Mutating a minibinder against a Micrococcales thioesterase family protein

The starting design, a 69-residue minibinder, sat with one strand and two helices against strands and loops of its target, a thioesterase family protein from Micrococcales. All structures and outcomes described here were computed, and none was verified by experiment.

Target sequence: MPRSMHRNIVPADGPDQPQRRFRCEIPVRWSDQDVNGHVNNARVVTLMEEARLLWLNRRAASAGVESFSHPKFVVALNVDFLKPISYGPALELCLAISRIGTSSFTVSYEASQDTHTVFRASTVLVVIDRSSGRPRALHAEEIAYLTGYTTLDHEANNIGETND

Starting binder sequence: GPYQVELRNGDVSAEFEADNEEEFFEEFRKAFFEMYEEGGLEFLEDVEDPEELEEFEELFAEAVLEQFQ

A model of the two together, with the target as the first chain:
């Protein structure tokens, strides 16, 4: 495969939405299966991490937000396993931002195979100052990046409350 | 309750449920130090002062709680 194949990977974002979701396809590896041919729940966390790496380490760096490649503290708030994940079809994951705080933000996940939802999840990420290990404030460019992926029903109108 | 949390790094995990903020801070603290003792918080390996580590735990708990409203 030519090395230019990496540059041909295009996130499946919806450009005509008022707010975007980050979409990607993650292959389900043979090794992700248990003996029954289903992906076990521990592997779901790894698949979610792969999606975050595409979105926050690679996509954000391409958009000029290089600090998101630095370590973050990750906390799962819930994971709803709705249907078994099968080997064969790739997972389609849709990621969005449901809340932005001072040093943390929440990512929502919806994963599907062949148009049926297999899991939903939420994780909190806390950005870390690498030199001290402390939480740090999000940078303005990080907030701007995350805001582009914030869902309408949570954030878009409420930020501008003073416009009435 | 409304605070359902899992801290996880690889095979190391700790989880809790809490009904209010006071329980959240109590349970987060327990889960955080369980993770630390099991080697699940590598970014804190160089923090040698126990009181500094307790301060860091409070900062992380606050950062996570912020996301619940």
């Amino acid at each position: 495969m030519p090395r230019s194949m990496h540059r041909n990977i295009v996130p499946a974002d919806g450009p005509d939405q008022p707010q975007r979701r980050f979409r990607c396809e993650i292959p389900v590896r043979w090794s992700d299966q248990d003996v029954n041919g289903h992906v076990n729940n521990a592997r779901v966390v790894t698949l979610m991490e792969e999606a975050r790496l595409l979105w926050l380490n690679r996509r954000a760096a391409s958009a000029g937000v290089e600090s998101f490649s630095h370590p973050k503290f990750v906390v799962a708030l819930n994971v709803d396993f709705l249907k078994p994940i099968s080997y064969g079809p790739a997972l389609e994951l849709c990621l969005a931002i449901s809340r932005i705080g001072t040093s943390s933000f929440t990512v929502s996940y919806e994963a599907s195979q062949d148009t049926h939802t297999v899991f939903r999840a939420s994780t909190v990420l806390v950005v870390i100052d690498r030199s001290s290990g402390r939480p740090r404030a999000l940078h303005a460019e990080e907030i701007a990046y995350l805001t582009g992926y914030t869902t309408l029903d949570h954030e878009a109108n409420n930020i501008g409350e003073t416009n009435d | 309750g409304p605070y359902q949390v899992e801290l996880r790094n690889g095979d190391v995990s700790a989880e809790f449920e809490a009904d209010n903020e006071e329980e959240f801070f109590e349970e987060f603290r327990k889960a955080f130090f369980e993770m630390y003792e099991e080697g699940g918080l590598e970014f804190l390996e160089d923090v040698e002062d126990p009181e500094e580590l307790e301060e860091f735990e409070e900062l992380f708990a606050e950062a996570v709680l912020e996301q619940f409203q």

Binder L7, F28, L41, F43 and F60 gathered around target F73, and F60 also reached target V126, I128 and P135. The binder's first strand made a backbone hydrogen bond from E6 to target A76. On its second helix, F56 and L59 lay along the target loop from G133 to P135, while E66 and Q67 hydrogen bonded to the target between T102 and T106. Each round mutated the incumbent, the best binder found up to that point.

In round 1, L7→V was predicted to be neutral, and the starting design stayed. The shorter side chain kept target F73 but lost target V75, while binder V64 gained a contact with F73. Reaching V75 from this strand position appeared dispensable.

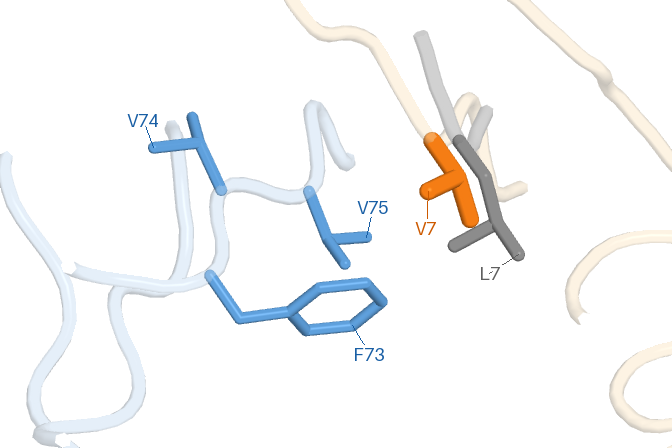
L7→V is shown beside target F73, V74 and V75, with the old side chain gray, the new one orange and target residues blue. Dashes in these pictures mark polar contacts in a single prediction; only those that persist from model to model count as bonds in the text.

Round 2 combined R8→Q + L41→M + E55→Q and was predicted to be deleterious. Position 8 still grazed target V45 and V74, and M41 still met target F73, but Q55 gave up a faint contact with target R134, and binder F28 lost F73. Removing a negative charge near an arginine may have contributed, although the three effects could not be separated.

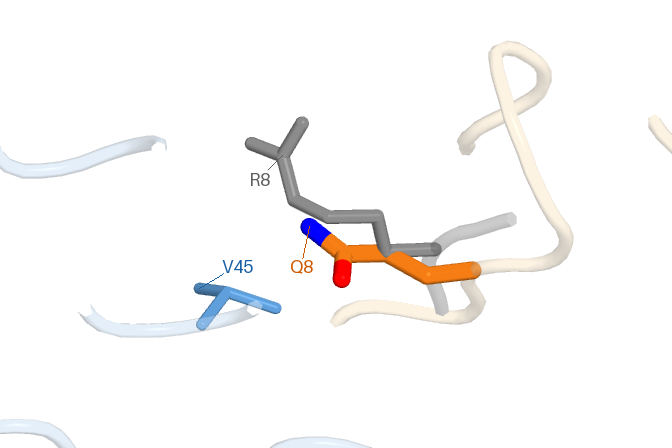
R8→Q is shown with target V45.

F60→I, in round 3, was predicted to be strongly deleterious. Isoleucine on the second helix retained target F73 and P135 but no longer reached V126 or I128. Binder F28 also lost target F73, and binder L44 lost target G133. The phenyl ring probably spanned a hydrophobic patch too wide for a smaller, branched side chain.

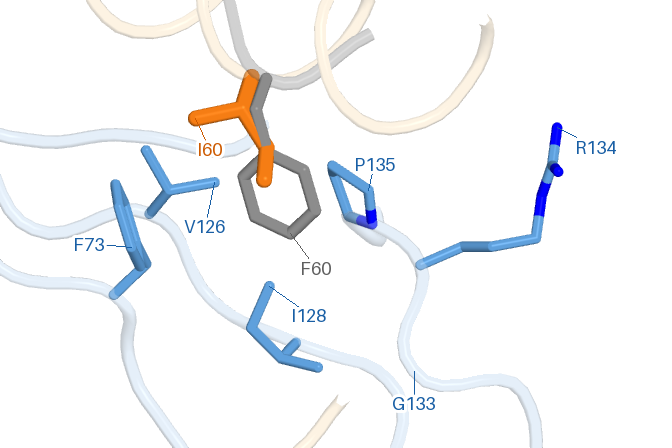
F60→I is shown among target F73, V126, I128 and P135.

In round 4, F28→R + L44→F + F60→L was predicted to be strongly deleterious, and the binder could not be placed reliably. The original residues had all packed against the target, two of them on its F73. Putting a charge into that cluster while removing the ring at position 60 plausibly disrupted it.

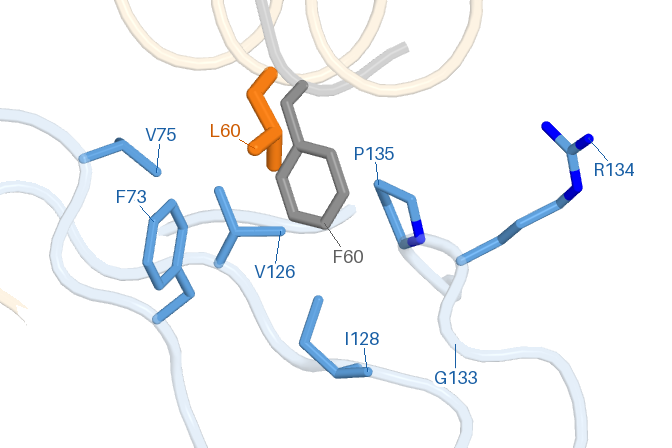
F60→L is shown with target F73, V75, V126 and I128.

Round 5 tested L41→F alone, which was predicted to be strongly deleterious. The new ring in the binder's loop still touched target F73, yet binder F28 and L44 lost their contacts with target F73 and G133, respectively. Extra bulk seemed to displace neighbours in an already crowded cluster.

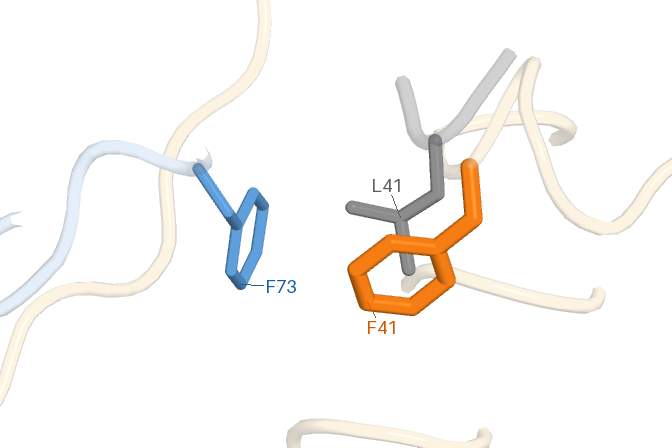
L41→F is shown next to target F73.

The set E37→K + F43→G + F60→M, in round 6, was predicted to be strongly deleterious. Position 37 had no stable contact in either form, and methionine kept the four partners of F60. Glycine, however, removed the packing of F43 against target F73, I128 and G133, and binder F28 and L44 again lost their contacts. The missing loop ring was a likely contributor, though it was not tested alone.

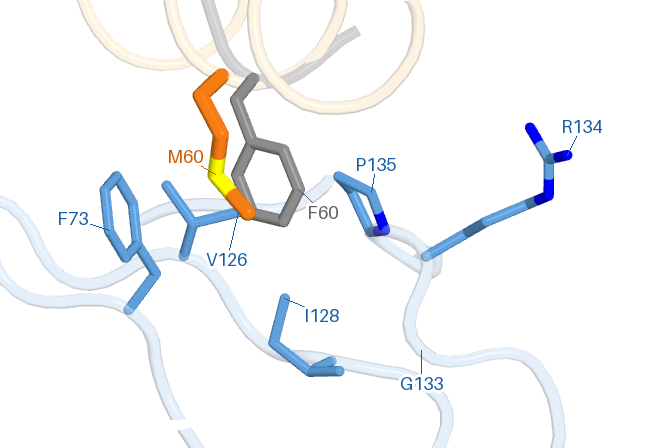
F60→M is shown amid target F73, V126, I128 and P135.

In round 7, L59→E was predicted to be beneficial, and the variant became the incumbent. Glutamate preserved the packing on target P135 and added a salt bridge to target R134. Binder F60 also gained R134, while binder F56 lost target G133. Glutamate probably suited this helix position because its methylene groups could rest on the proline while its carboxylate paired with the arginine.

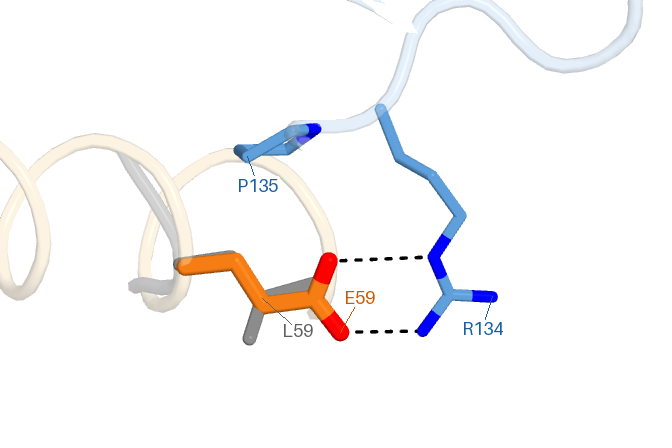
L59→E is shown with target R134 and P135.

With E59 carried forward, round 8 introduced E6→L + F60→Y + E66→Q, which was predicted to be strongly deleterious. The binder adopted a different pose, losing the backbone bond from position 6 to target A76 and the bonds from position 66 to target T102. Y60 left its hydrophobic patch and hydrogen bonded to the backbone of target V75. A hydroxyl may have been hard to bury at the old site, but any of the three mutations could have driven the move.

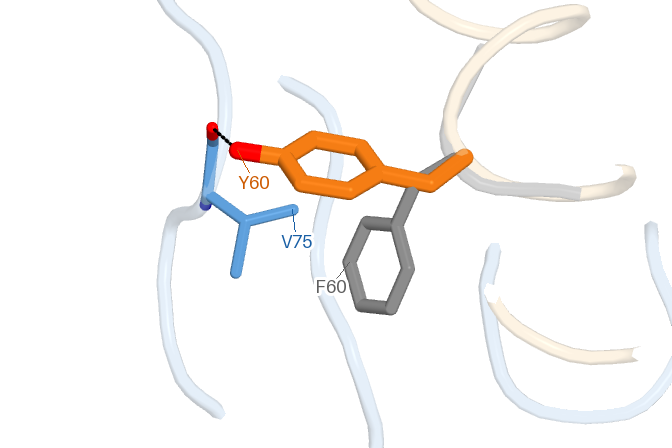
F60→Y is shown near target V75, with the old binder laid onto the new pose.

For round 9, F32→V + E59→D + A63→F was predicted to be strongly deleterious, leaving no trustworthy pose. Binder F32 had only brushed target F73, whereas E59 had paired with target R134, and A63 had lain against target S104 and V126. A phenyl ring may not have fitted where the helix approached so closely, and aspartate would have had less reach toward the arginine.

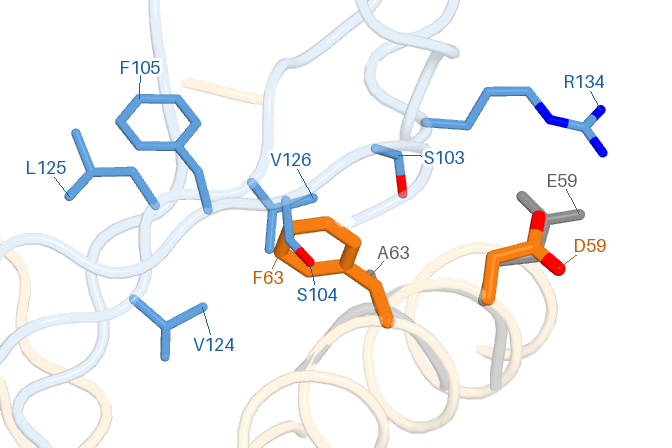
A63→F and E59→D are shown with target S104, V126 and R134, the variant laid onto the earlier pose.

Round 10 isolated F60→M, and it was predicted to be strongly deleterious. The binder shifted, and methionine met target V75 and V126 while losing F73, I128, R134 and P135. Despite the contacts it had kept in round 6, a flexible hydrophobic chain was apparently a poor substitute for the flat ring.

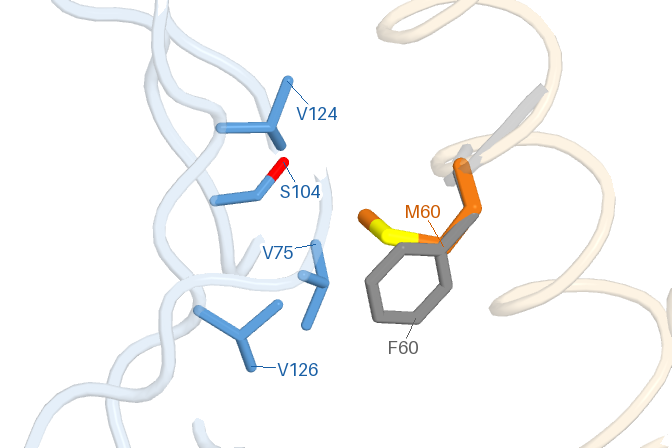
F60→M is shown with target V75, S104, V124 and V126, the old binder laid onto the new pose.

In round 11, L44→I + A63→N + E66→D was predicted to be strongly deleterious. The second helix left target T102 and S104 for another surface, where N63 met target A42 and T46 and D66 grazed target E49. I44 had no lasting partner. Enlarging position 63 and shortening position 66 may have spoiled the original hydrogen bond geometry.

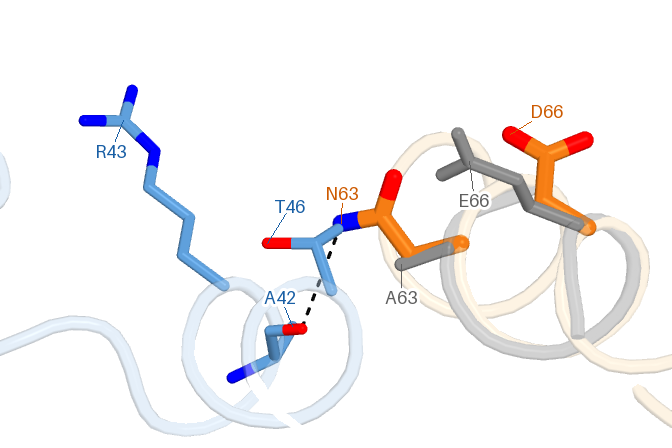
E66→D and A63→N are shown with target A42, R43 and T46, the old binder laid onto the new pose.

L44→A + V47→T + V64→Y followed in round 12 and was predicted to be strongly deleterious, with no dependable placement. Binder L44 had rested on target G133, V47 had skimmed target S132, and V64 had packed on target V75. Tyrosine may have been too large at position 64, although the loop mutations could also have mattered.

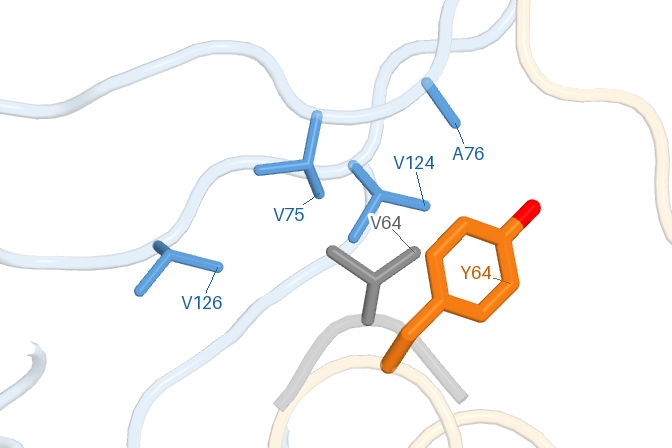
V64→Y is shown among target V75, A76, V124 and V126.

Round 13, E6→D + L44→M + Q67→L, was predicted to be strongly deleterious and left the pose uncertain. Binder Q67 had hydrogen bonded to both the backbone and side chains of target S104 and T106. A leucine side chain cannot make such bonds, which offered a plausible explanation without excluding the other two mutations.

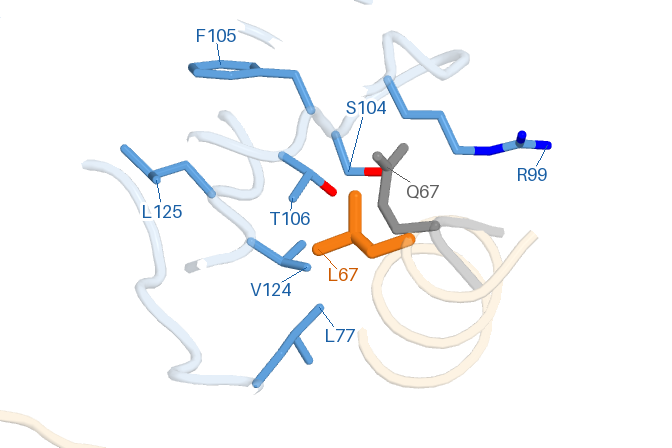
Q67→L is shown with target R99, S104, F105 and T106, the variant laid onto the earlier pose.

In round 14, L7→P + L41→H + Q69→N was predicted to be strongly deleterious, and no convincing complex emerged. Binder L7 and L41 had flanked target F73, and Q69 had made a backbone hydrogen bond to target R99. Proline could have distorted the strand, and histidine would have brought polarity into the hydrophobic cluster.

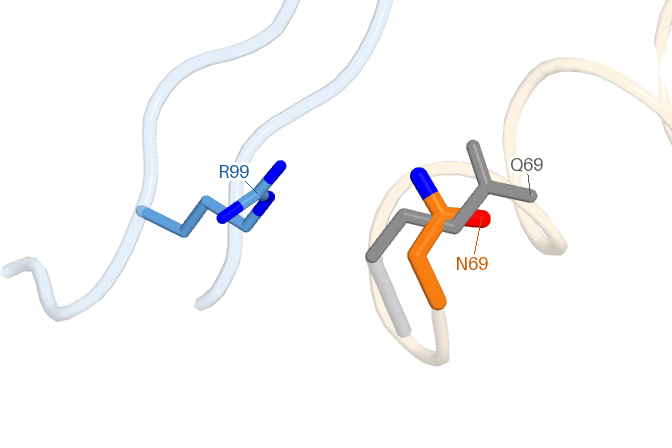
Q69→N is shown with target R99, the variant laid onto the earlier pose.

The mutations of round 15, F28→K + F56→Y + F68→R, were together predicted to be strongly deleterious, with the binder's position unresolved. The three phenylalanines had contacted target F73, R134 and L77, respectively. Two became positively charged where their partners were nonpolar, a probable mismatch.

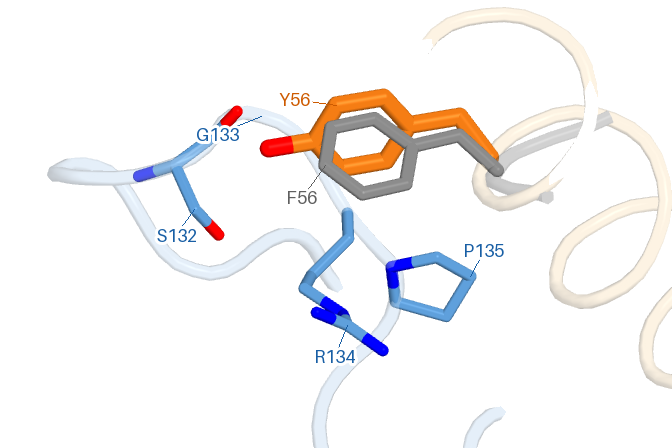
F56→Y is shown with target S132 to P135, the variant laid onto the earlier pose.

L7→M, in round 16, was predicted to be neutral and was not retained. Methionine kept both target F73 and V75, and binder F68 gained target A76. Together with round 1, this suggested that position 7 accepted several hydrophobic side chains compatible with a strand.

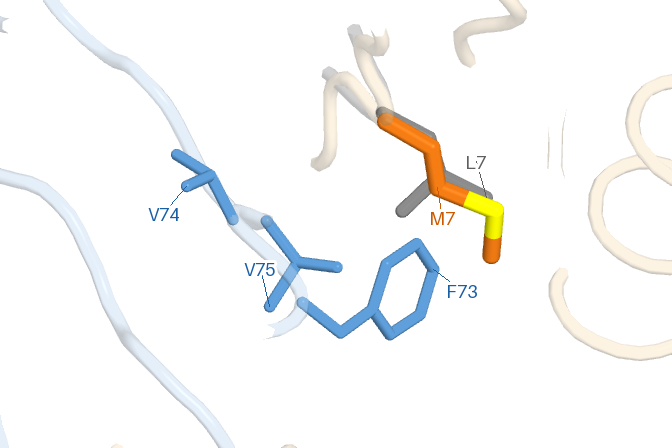
L7→M is shown beside target F73, V74 and V75.

In round 17, E6→V + F56→I + V64→L was predicted to be beneficial and replaced the incumbent. V6 packed on target L77, and its backbone hydrogen bond moved there from A76. I56 kept target R134, while L64 extended from target V75 to A76 and V124. Binder R8, N9 and F28 gained target V45, F73 and V75, respectively, and binder F60 lost R134. Valine's preference for strands and leucine's modest extra reach may both have helped, but no mutation was isolated.

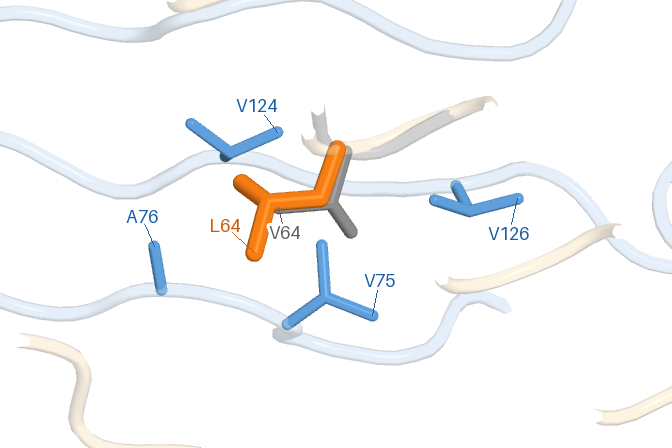
V64→L is shown among target V75, A76, V124 and V126.

The best design overall thus carried E6→V + F56→I + L59→E + V64→L, a combination predicted to be strongly beneficial relative to the start. In its confidently modelled interface, binder E52, E55 and E59 all formed salt bridges with target R134, and the backbones of binder V6 and R8 paired with target L77 and V74.

Final binder sequence: GPYQVVLRNGDVSAEFEADNEEEFFEEFRKAFFEMYEEGGLEFLEDVEDPEELEEIEEEFAEALLEQFQ

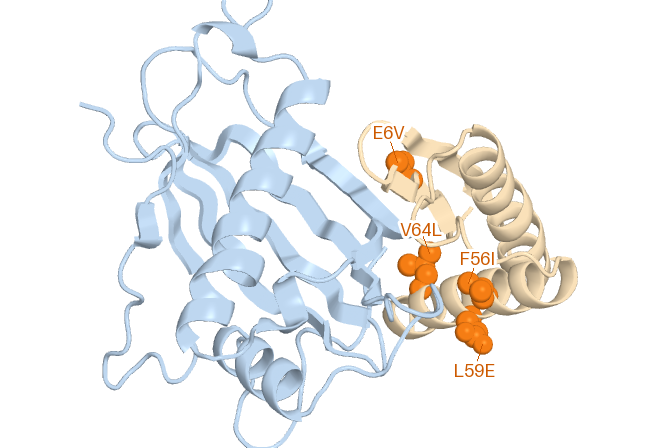
The final complex is shown with the target pale blue, the binder pale orange and side chains that differ from the start as orange spheres.

The predictions favored a binder that surrounded target F73 with closely fitted hydrophobic residues. Single mutations supported phenylalanine at binder position 60, leucine over phenylalanine at 41, and glutamate at 59 facing target R134, while position 7 accepted leucine, valine or methionine. Combined mutations pointed less certainly to valine at 6, phenylalanine at 28 and 43, a small residue at 63, leucine at 64, and E66 and Q67 as hydrogen bond partners for target T102, S104 and T106. The predictions argued against replacing the ring at 60, crowding or charging the hydrophobic cluster, putting proline in the pairing strand, and placing large aromatics at 63 or 64, where the helix lay close to the target.